# Reshaping a minibinder for a DUF6933 protein

The starting design is a 63-residue, three-helix minibinder that lies against a largely helical patch on the DUF6933 domain-containing protein of Echinicola jeungdonensis.

Target: MKKIIIKGYFMANIYCTKKLEKLIGKKNMAANPSENLLGNWNANIFTFKQRKCLILVNEETYYSVLFLDVLKADILNFHHLFYERLIEQLTYDHIHFPHEYSPKILNDLQPIFLPTNNNRRILGVMNQFISDTVFHIDYFFEGKLADVDVSFINNKLTTDLVKALMVKGEGDTWTNGQPITAMKTKISECCHP

Starting design: MSIEDIKYNPRFLIAYMERLALSEDDPEIREFLRSLIRRLRRDPGSIEEVGEELREKMRELMR

Folding the sequences together gives this model.
């Protein structure tokens, strides 16, 4: 436990798409990234049936966190929504912190929005995940957003195979590929003495 | 891929189920998906029944 020393708050650096930048406004964005715990995220906003939705995707693990039917005010005061959804999804995905740490460390994680870093690989994956989300809501819930189990839909993204995470071995062998596995590893590494 | 494509085109539904099976860790669920794929390949006219069984199974798994 003493190997992670909290020197104030850790930040969750969230790089926005240009679309999300316009919603948030430059006055509500940080100029530079800060020290973070779980790596950097990219975020985009999208609309489903006239409702705002947000997706965050981790740059290292491709782990996603969906936020369905959100208000602009909640995005501008994002700490509670970020913490609640992140811990909810990690719990749903059975991602556990090492015994020496508590999921309460996530409550100290302060999200900050940053201008786009133009990470084309993440933007491509994020667009695919948005398309998949819309499809899953339509197909499994008949497009009825009020009936959606957000953790279920999100799990389809975190368990999907992402090409950037796959390493082709000799012949037909492959290693890794699921964001959920990469995120389990990332949390273990961040919390390992 | 649109919802209409999956509802009425067996090729798209098969591709979708193959994608699900590739990422599924539970061997029982994976075999369920494979069985639906085999049925739809053998009888493309079963697409509405296969789609409904898929949706019912996935909704059940949310519990």
């Amino acid at each position: 436990m003493k190997k992670i020393i909290i020197k104030g708050y850790f930040m969750a650096n969230i790089y926005c798409t240009k679309k999300l930048e316009k919603l948030i406004g430059k006055k509500n964005m940080a100029a530079n990234p800060s020290e973070n715990l779980l790596g950097n995220w990219n975020a985009n906003i999208f609309t489903f049936k006239q409702r705002k939705c947000l997706i965050l995707v981790n740059e290292e693990t491709y782990y996603s966190v969906l936020f369905l039917d959100v208000l602009k005010a909640d995005i501008l005061n994002f700490h509670h929504l970020f913490y609640e959804r992140l811990i909810e999804q990690l719990t749903y995905d059975h991602i556990h912190f090492p015994h020496e740490y508590s999921p309460k460390i996530l409550n100290d994680l302060q999200p900050i929005f940053l201008p786009t870093n133009n990470n084309r690989r993440i933007l491509g994956v994020m667009n695919q995940f948005i398309s998949d989300t819309v499809f899953h809501i339509d197909y499994f819930f008949e497009g009825k957003l009020a009936d959606v189990d957000v953790s279920f839909i999100n799990n389809k993204l975190t368990t999907d195979l992402v090409k950037a995470l796959m390493v082709k071995g000799e012949g037909d062998t492959w290693t890794n590929g699921q964001p959920i596995t990469a995120m389990k590893t990332k949390i273990s590494e961040c919390c390992h003495p | 891929m649109s919802i209409e494509d999956i509802k009425y085109n067996p090729r798209f539904l098969i591709a979708y189920m193959e994608r699900l099976a590739l990422s599924e860790d539970d061997p029982e669920i994976r075999e369920f998906l494979r069985s639906l794929i085999r049925r739809l390949r053998r009888d493309p006219g079963s697409i509405e029944e296969v789609g409904e069984e898929l949706r019912e199974k996935m909704r059940e798994l949310m519990r």

The binder's Ile3, Ile6, Tyr16, Leu54, Arg55, Met58 and Met62 cover the target's aromatic Phe135, His136, Tyr139, Phe140, Phe141 and Phe152. Binder Arg19 forms salt bridges with target Asp132 and Asp160.

All structures and outcomes here are predicted, and none is measured. Each round alters the incumbent, the best design so far. Replacements are always in the binder, and residues numbered above 63 always belong to the target.

## Round 1: L22I

Leu22, in the first helix, grazes target Leu161. What does its isomer isoleucine do?

Result: The variant ranks level with the incumbent, which stays. Ile22 makes the same marginal contact, and binder Ser23 gains a hydrogen bond to the Thr159 backbone without evident benefit.

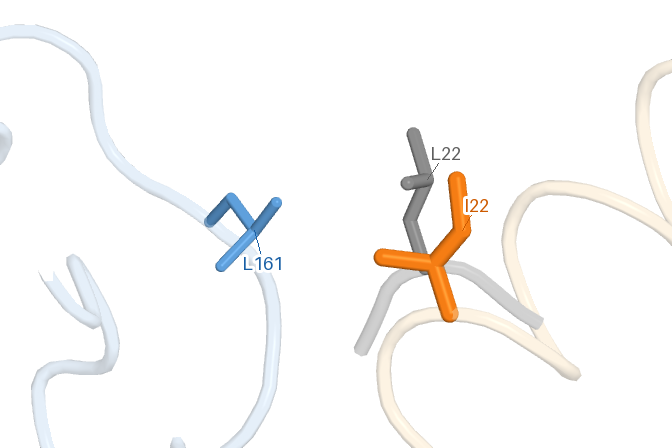
L22I beside target Leu161, with the old side chain gray, the new one orange and target residues blue. Throughout, dashed lines are the polar contacts of just the one model drawn; the text counts only contacts that most of the models share.

## Round 2: G51D

Gly51, in the third helix, only brushes target Tyr139. How does aspartate fare here?

Result: The variant ranks far higher and becomes the incumbent. Asp51 lies against Tyr139 and hydrogen-bonds to it, which probably outweighs the nearby negative charge of Asp138. The pose also shifts. Binder Ile3, Glu4 and Ile6 gain contacts with target Val134, Phe48 and Ser131, respectively, while the Ile3–Asp138, Arg19–Asp160 and Ser23–Gln178 links disappear.

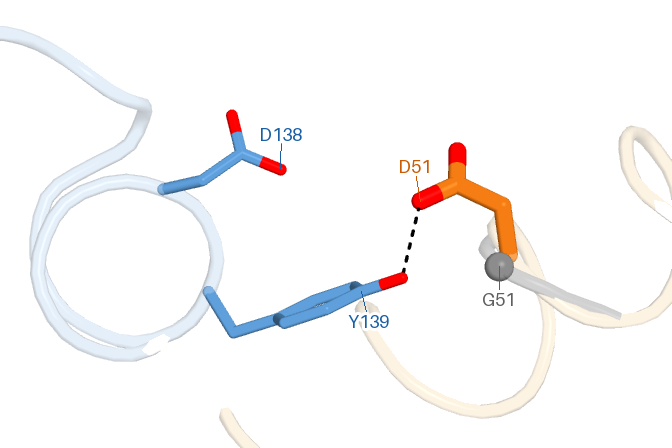
G51D near target Asp138 and Tyr139, with the old binder laid onto the new pose.

## Round 3: R41K

Arg41, in the second helix, has no lasting contact with the target. Does lysine change anything?

Result: The ranking holds steady, and Arg41 stays. Lys41 keeps the charge and likewise finds no partner.

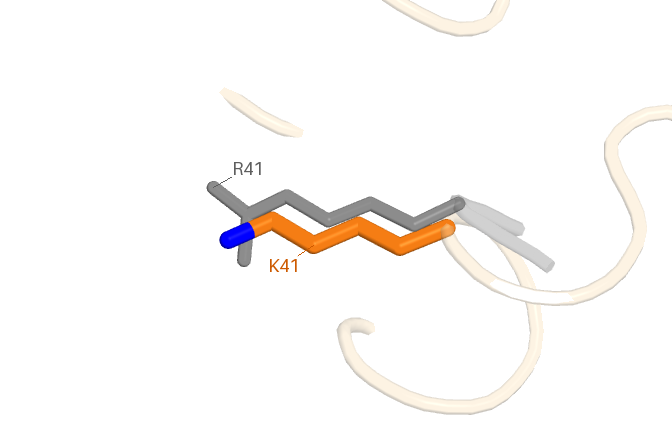
R41K, with no target residue close enough to draw.

## Round 4: K7Q

Lys7, in the opening loop, rests against target Phe135 and Asp138 and forms a salt bridge with the latter. What follows from neutral glutamine?

Result: The variant is expected to be a weaker binder and is dropped. Gln7 offers only a hydrogen bond to Asp138, and the new Glu4 and Ile6 contacts vanish. Losing both charge pairing and packing plausibly loosens the loop.

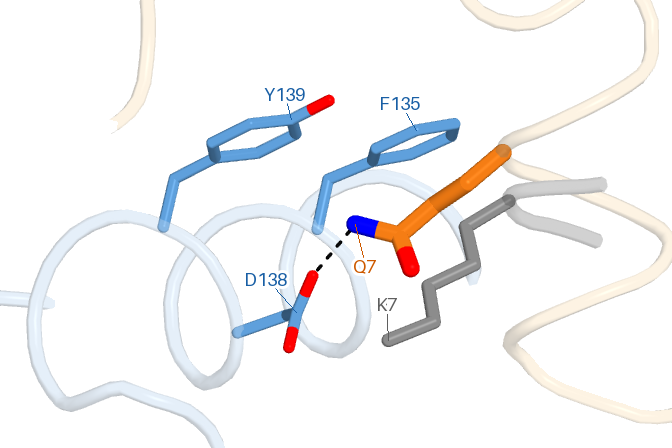
K7Q near target Phe135, Asp138 and Tyr139.

## Round 5: F12E

Phe12, in the first helix, leans on target Phe135. What happens when glutamate takes its place?

Result: The replacement is computed to be favorable and is carried forward. Glu12 still lies against Phe135, so the contacts do not explain the gain.

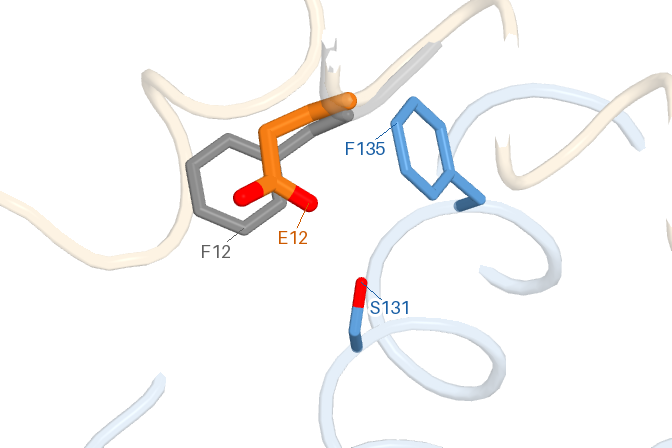
F12E near target Ser131 and Phe135.

## Round 6: L22V

In the incumbent, Leu22 sits against target Leu161. How does the smaller valine compare?

Result: The two designs score alike, and Leu22 stays. Val22 still reaches Leu161, suggesting that this contact tolerates a shorter side chain.

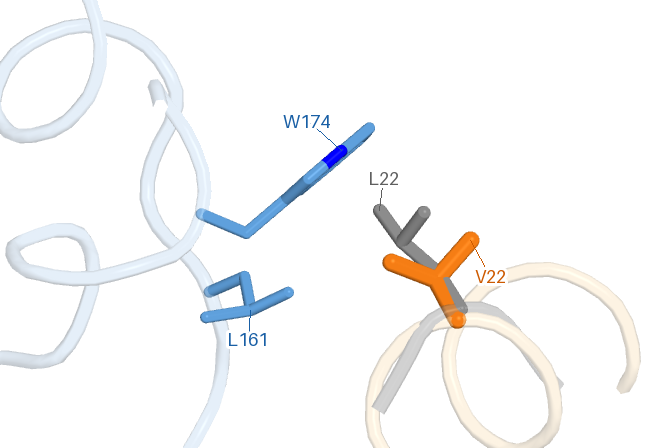
L22V near target Leu161 and Trp174.

## Round 7: L33Y

Leu33, in the second helix, makes no consistent target contact. What does tyrosine bring?

Result: No real change is computed, so the incumbent stands. Tyr33 does not engage the target either.

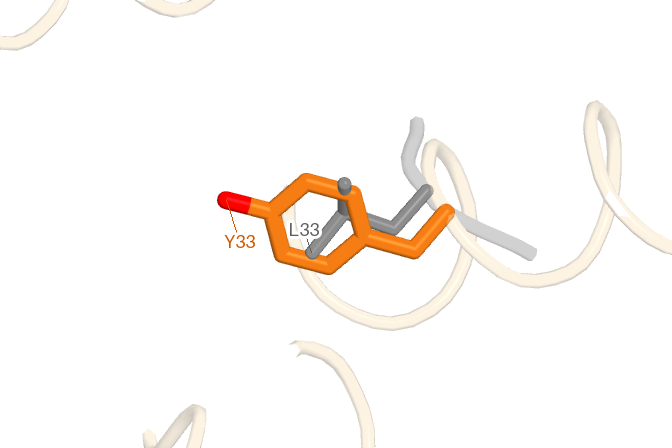
L33Y, with no target residue within drawing range.

## Round 8: Y16S/L22P/M58K

Tyr16, in the first helix, touches target Asp132, Phe135, His136 and Tyr139, hydrogen-bonding to His136. Leu22 meets Leu161, and Met58, in the third helix, covers Tyr139 and Phe140. How do serine, proline and lysine fare together?

Result: The variant scores far below the incumbent and is discarded. It cannot be placed reliably on the target. Serine removes a well-connected ring, proline may disrupt the helix, and lysine brings charge to an aromatic surface, but no single cause is isolated.

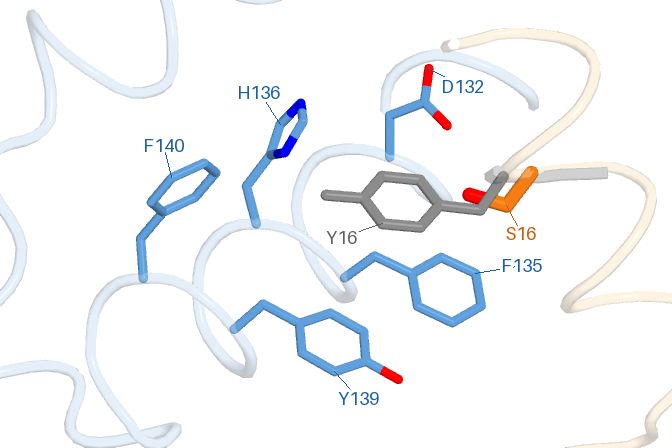
Y16S near target Asp132, Phe135, His136, Tyr139 and Phe140, with the variant laid onto the earlier pose.

## Round 9: M58G

Met58 lies across target Tyr139 and Phe140. What if glycine removes its side chain?

Result: The variant ranks about the same and is not kept. Gly58 just skims Tyr139, binder Arg59 gains contact with Glu142, and binder Glu12 leaves Phe135. The methionine's packing appears dispensable.

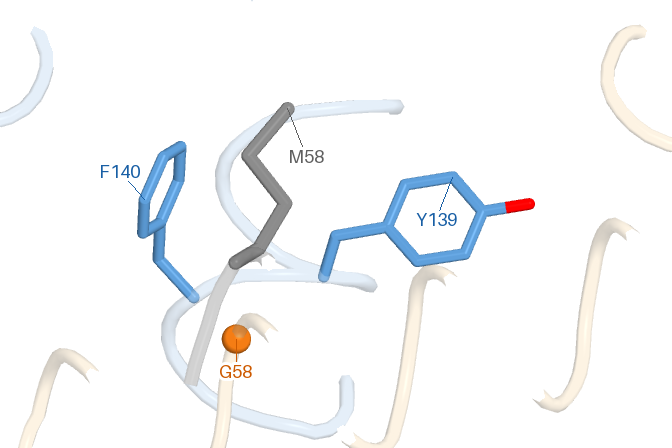
M58G beside target Tyr139 and Phe140.

## Round 10: S23A

Ser23, in the first helix, hydrogen-bonds to target Asp160. What is the effect of alanine, which lacks the hydroxyl?

Result: The replacement is computed to be neutral, and Ser23 remains. Ala23 only grazes Asp160, so the hydrogen bond probably contributes little.

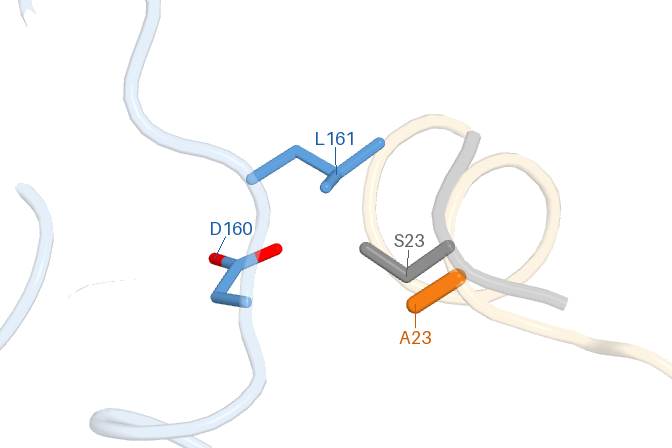
S23A near target Asp160 and Leu161.

## Round 11: K7R/L22F/L54M

Lys7 touches target Phe135 and pairs with Asp138, Leu22 meets Leu161, and Leu54, in the third helix, rests on Tyr139. How do arginine, phenylalanine and methionine compare?

Result: The combination ranks lower and is set aside. Arg7 and Met54 preserve the old contacts, while Phe22 reaches Met166 as well as Leu161. These contacts reveal no cause for the decline.

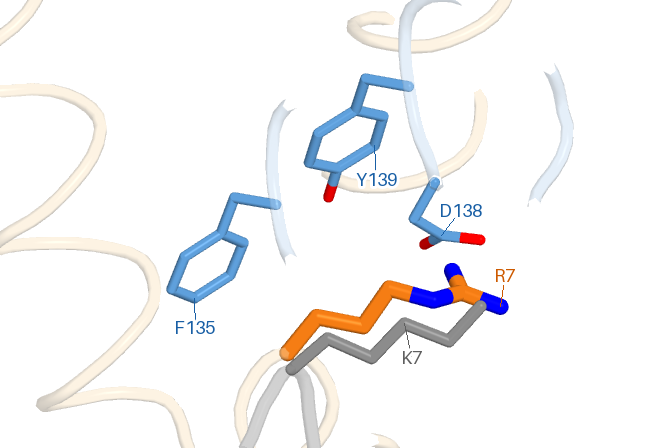
K7R near target Phe135, Asp138 and Tyr139.

## Round 12: L54M

Leu54 presses against target Tyr139. What does methionine do by itself?

Result: It scores on a par with the incumbent, which is retained. Met54 supplies similar nonpolar contact with Tyr139. The previous decline therefore probably involves K7R, L22F or the combination.

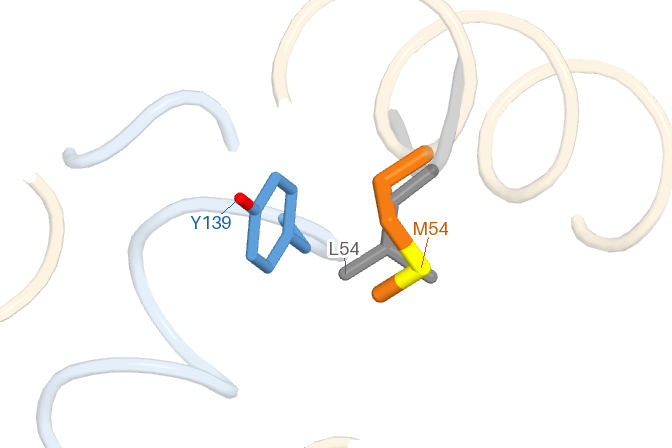
L54M beside target Tyr139.

## Round 13: L33Y/M58G/L61I

Met58 covers target Tyr139 and Phe140, while Leu33 and the third helix's Leu61 have no regular target partner. What do tyrosine at 33, glycine at 58 and isoleucine at 61 do together?

Result: The variant is expected to be a stronger binder, and all three replacements enter the incumbent. Ile61 settles against Phe140, Tyr33 grazes that ring, and Gly58 skims both it and Tyr139. Binder Tyr8 now contacts Phe135 and Tyr139 and hydrogen-bonds to Asp138, while Ile3 and Glu4 release target Val134, Phe48 and Lys49.

Removing the methionine may let other side chains close around Phe140. L33Y and M58G are each neutral alone, but L61I is never tried separately, so the credit belongs to the set.

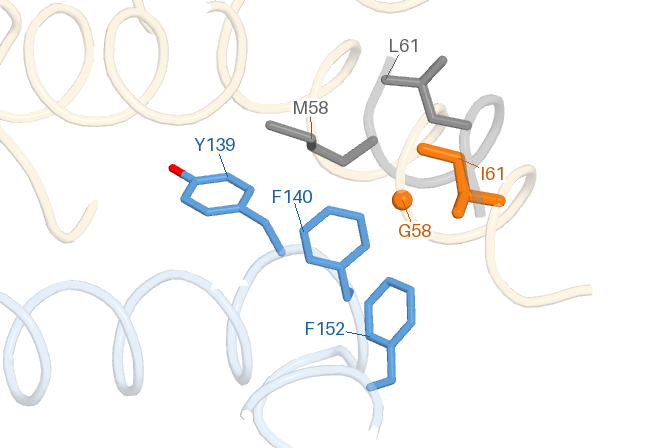
M58G and L61I near target Tyr139, Phe140 and Phe152.

## Round 14: L13G

Leu13, in the first helix, nestles against target Tyr139. How does glycine fare at this position?

Result: The replacement is computed to be unfavorable, so Leu13 stays. Gly13 loses the contact, and Tyr8 disengages, despite new Ser23–Thr159 packing and an Arg55–Asp138 salt bridge. Leucine probably supports both the helix and the packing around Tyr139.

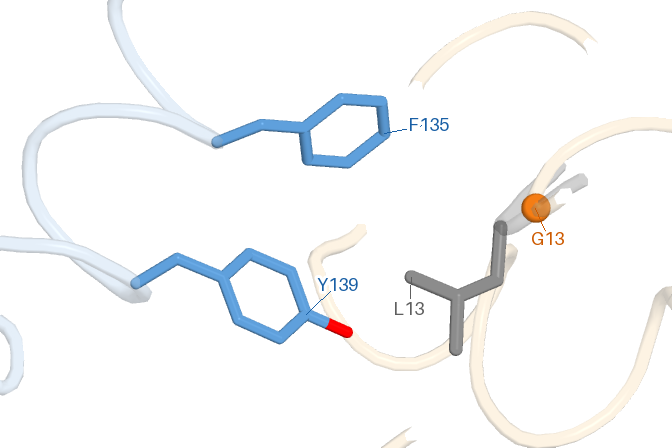
L13G near target Phe135 and Tyr139.

## Round 15: Y33I

Tyr33 makes only glancing contact with target Phe140. What does isoleucine do here?

Result: The variant ranks far lower and is rejected. Ile33 brushes Tyr139 and the pose shifts. Tyr8 loses its contacts, while binder Ile3 meets target Ile130 and Val134, and binder Glu4 returns to target Phe48. Leucine and tyrosine are interchangeable in round 7, so the ring may matter only alongside Gly58 and Ile61, or β-branched isoleucine may suit this helix poorly.

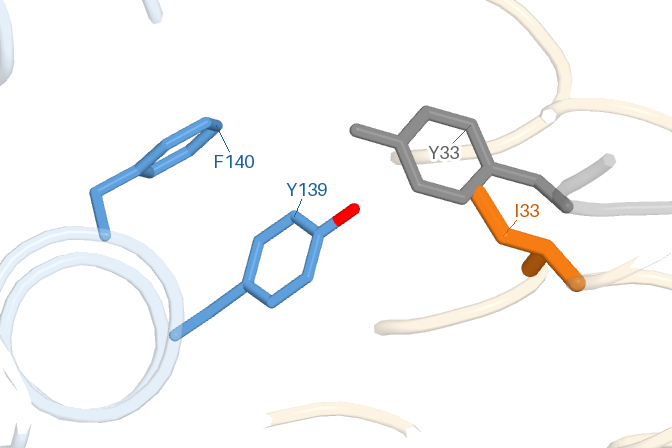
Y33I near target Tyr139 and Phe140.

## The final design

The best design comes from round 13 and carries F12E/L33Y/G51D/M58G/L61I. It ranks far higher than the start, with a confidently predicted interface.

Final sequence: MSIEDIKYNPRELIAYMERLALSEDDPEIREFYRSLIRRLRRDPGSIEEVDEELREKGREIMR

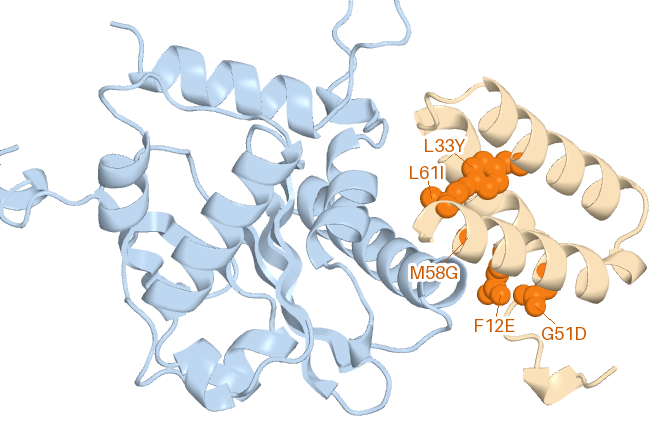
The final complex, with the target pale blue, the binder pale orange and side chains that differ from the start as orange spheres.

## What this target wants

The predictions favor close packing around the target's aromatic patch. Binder Tyr8, Leu13, Tyr16, Asp51, Leu54 and Arg55 surround Tyr139, with Asp51 adding a hydrogen bond. The rings of Tyr8 and Tyr16 also cover Phe135 and hydrogen-bond to Asp138 and His136, respectively. Nonpolar Leu20, Ile61 and Met62 enclose Phe140, and Met62 extends to Phe141 and Phe152.

Complementary charges border the patch. Binder Lys7, Arg19, Glu24 and Arg59 pair with target Asp138, Asp132, Lys156 and Glu142, respectively, though only Lys7 is probed by replacement.

The predictions also favor glutamate over phenylalanine at binder position 12, and Tyr33, Gly58 and Ile61 as a set. Positions 22, 23, 41 and 54 tolerate the conservative single replacements tried. They argue against neutral glutamine at 7, glycine at 13, isoleucine at 33 in the final design, and the combinations Y16S/L22P/M58K and K7R/L22F/L54M.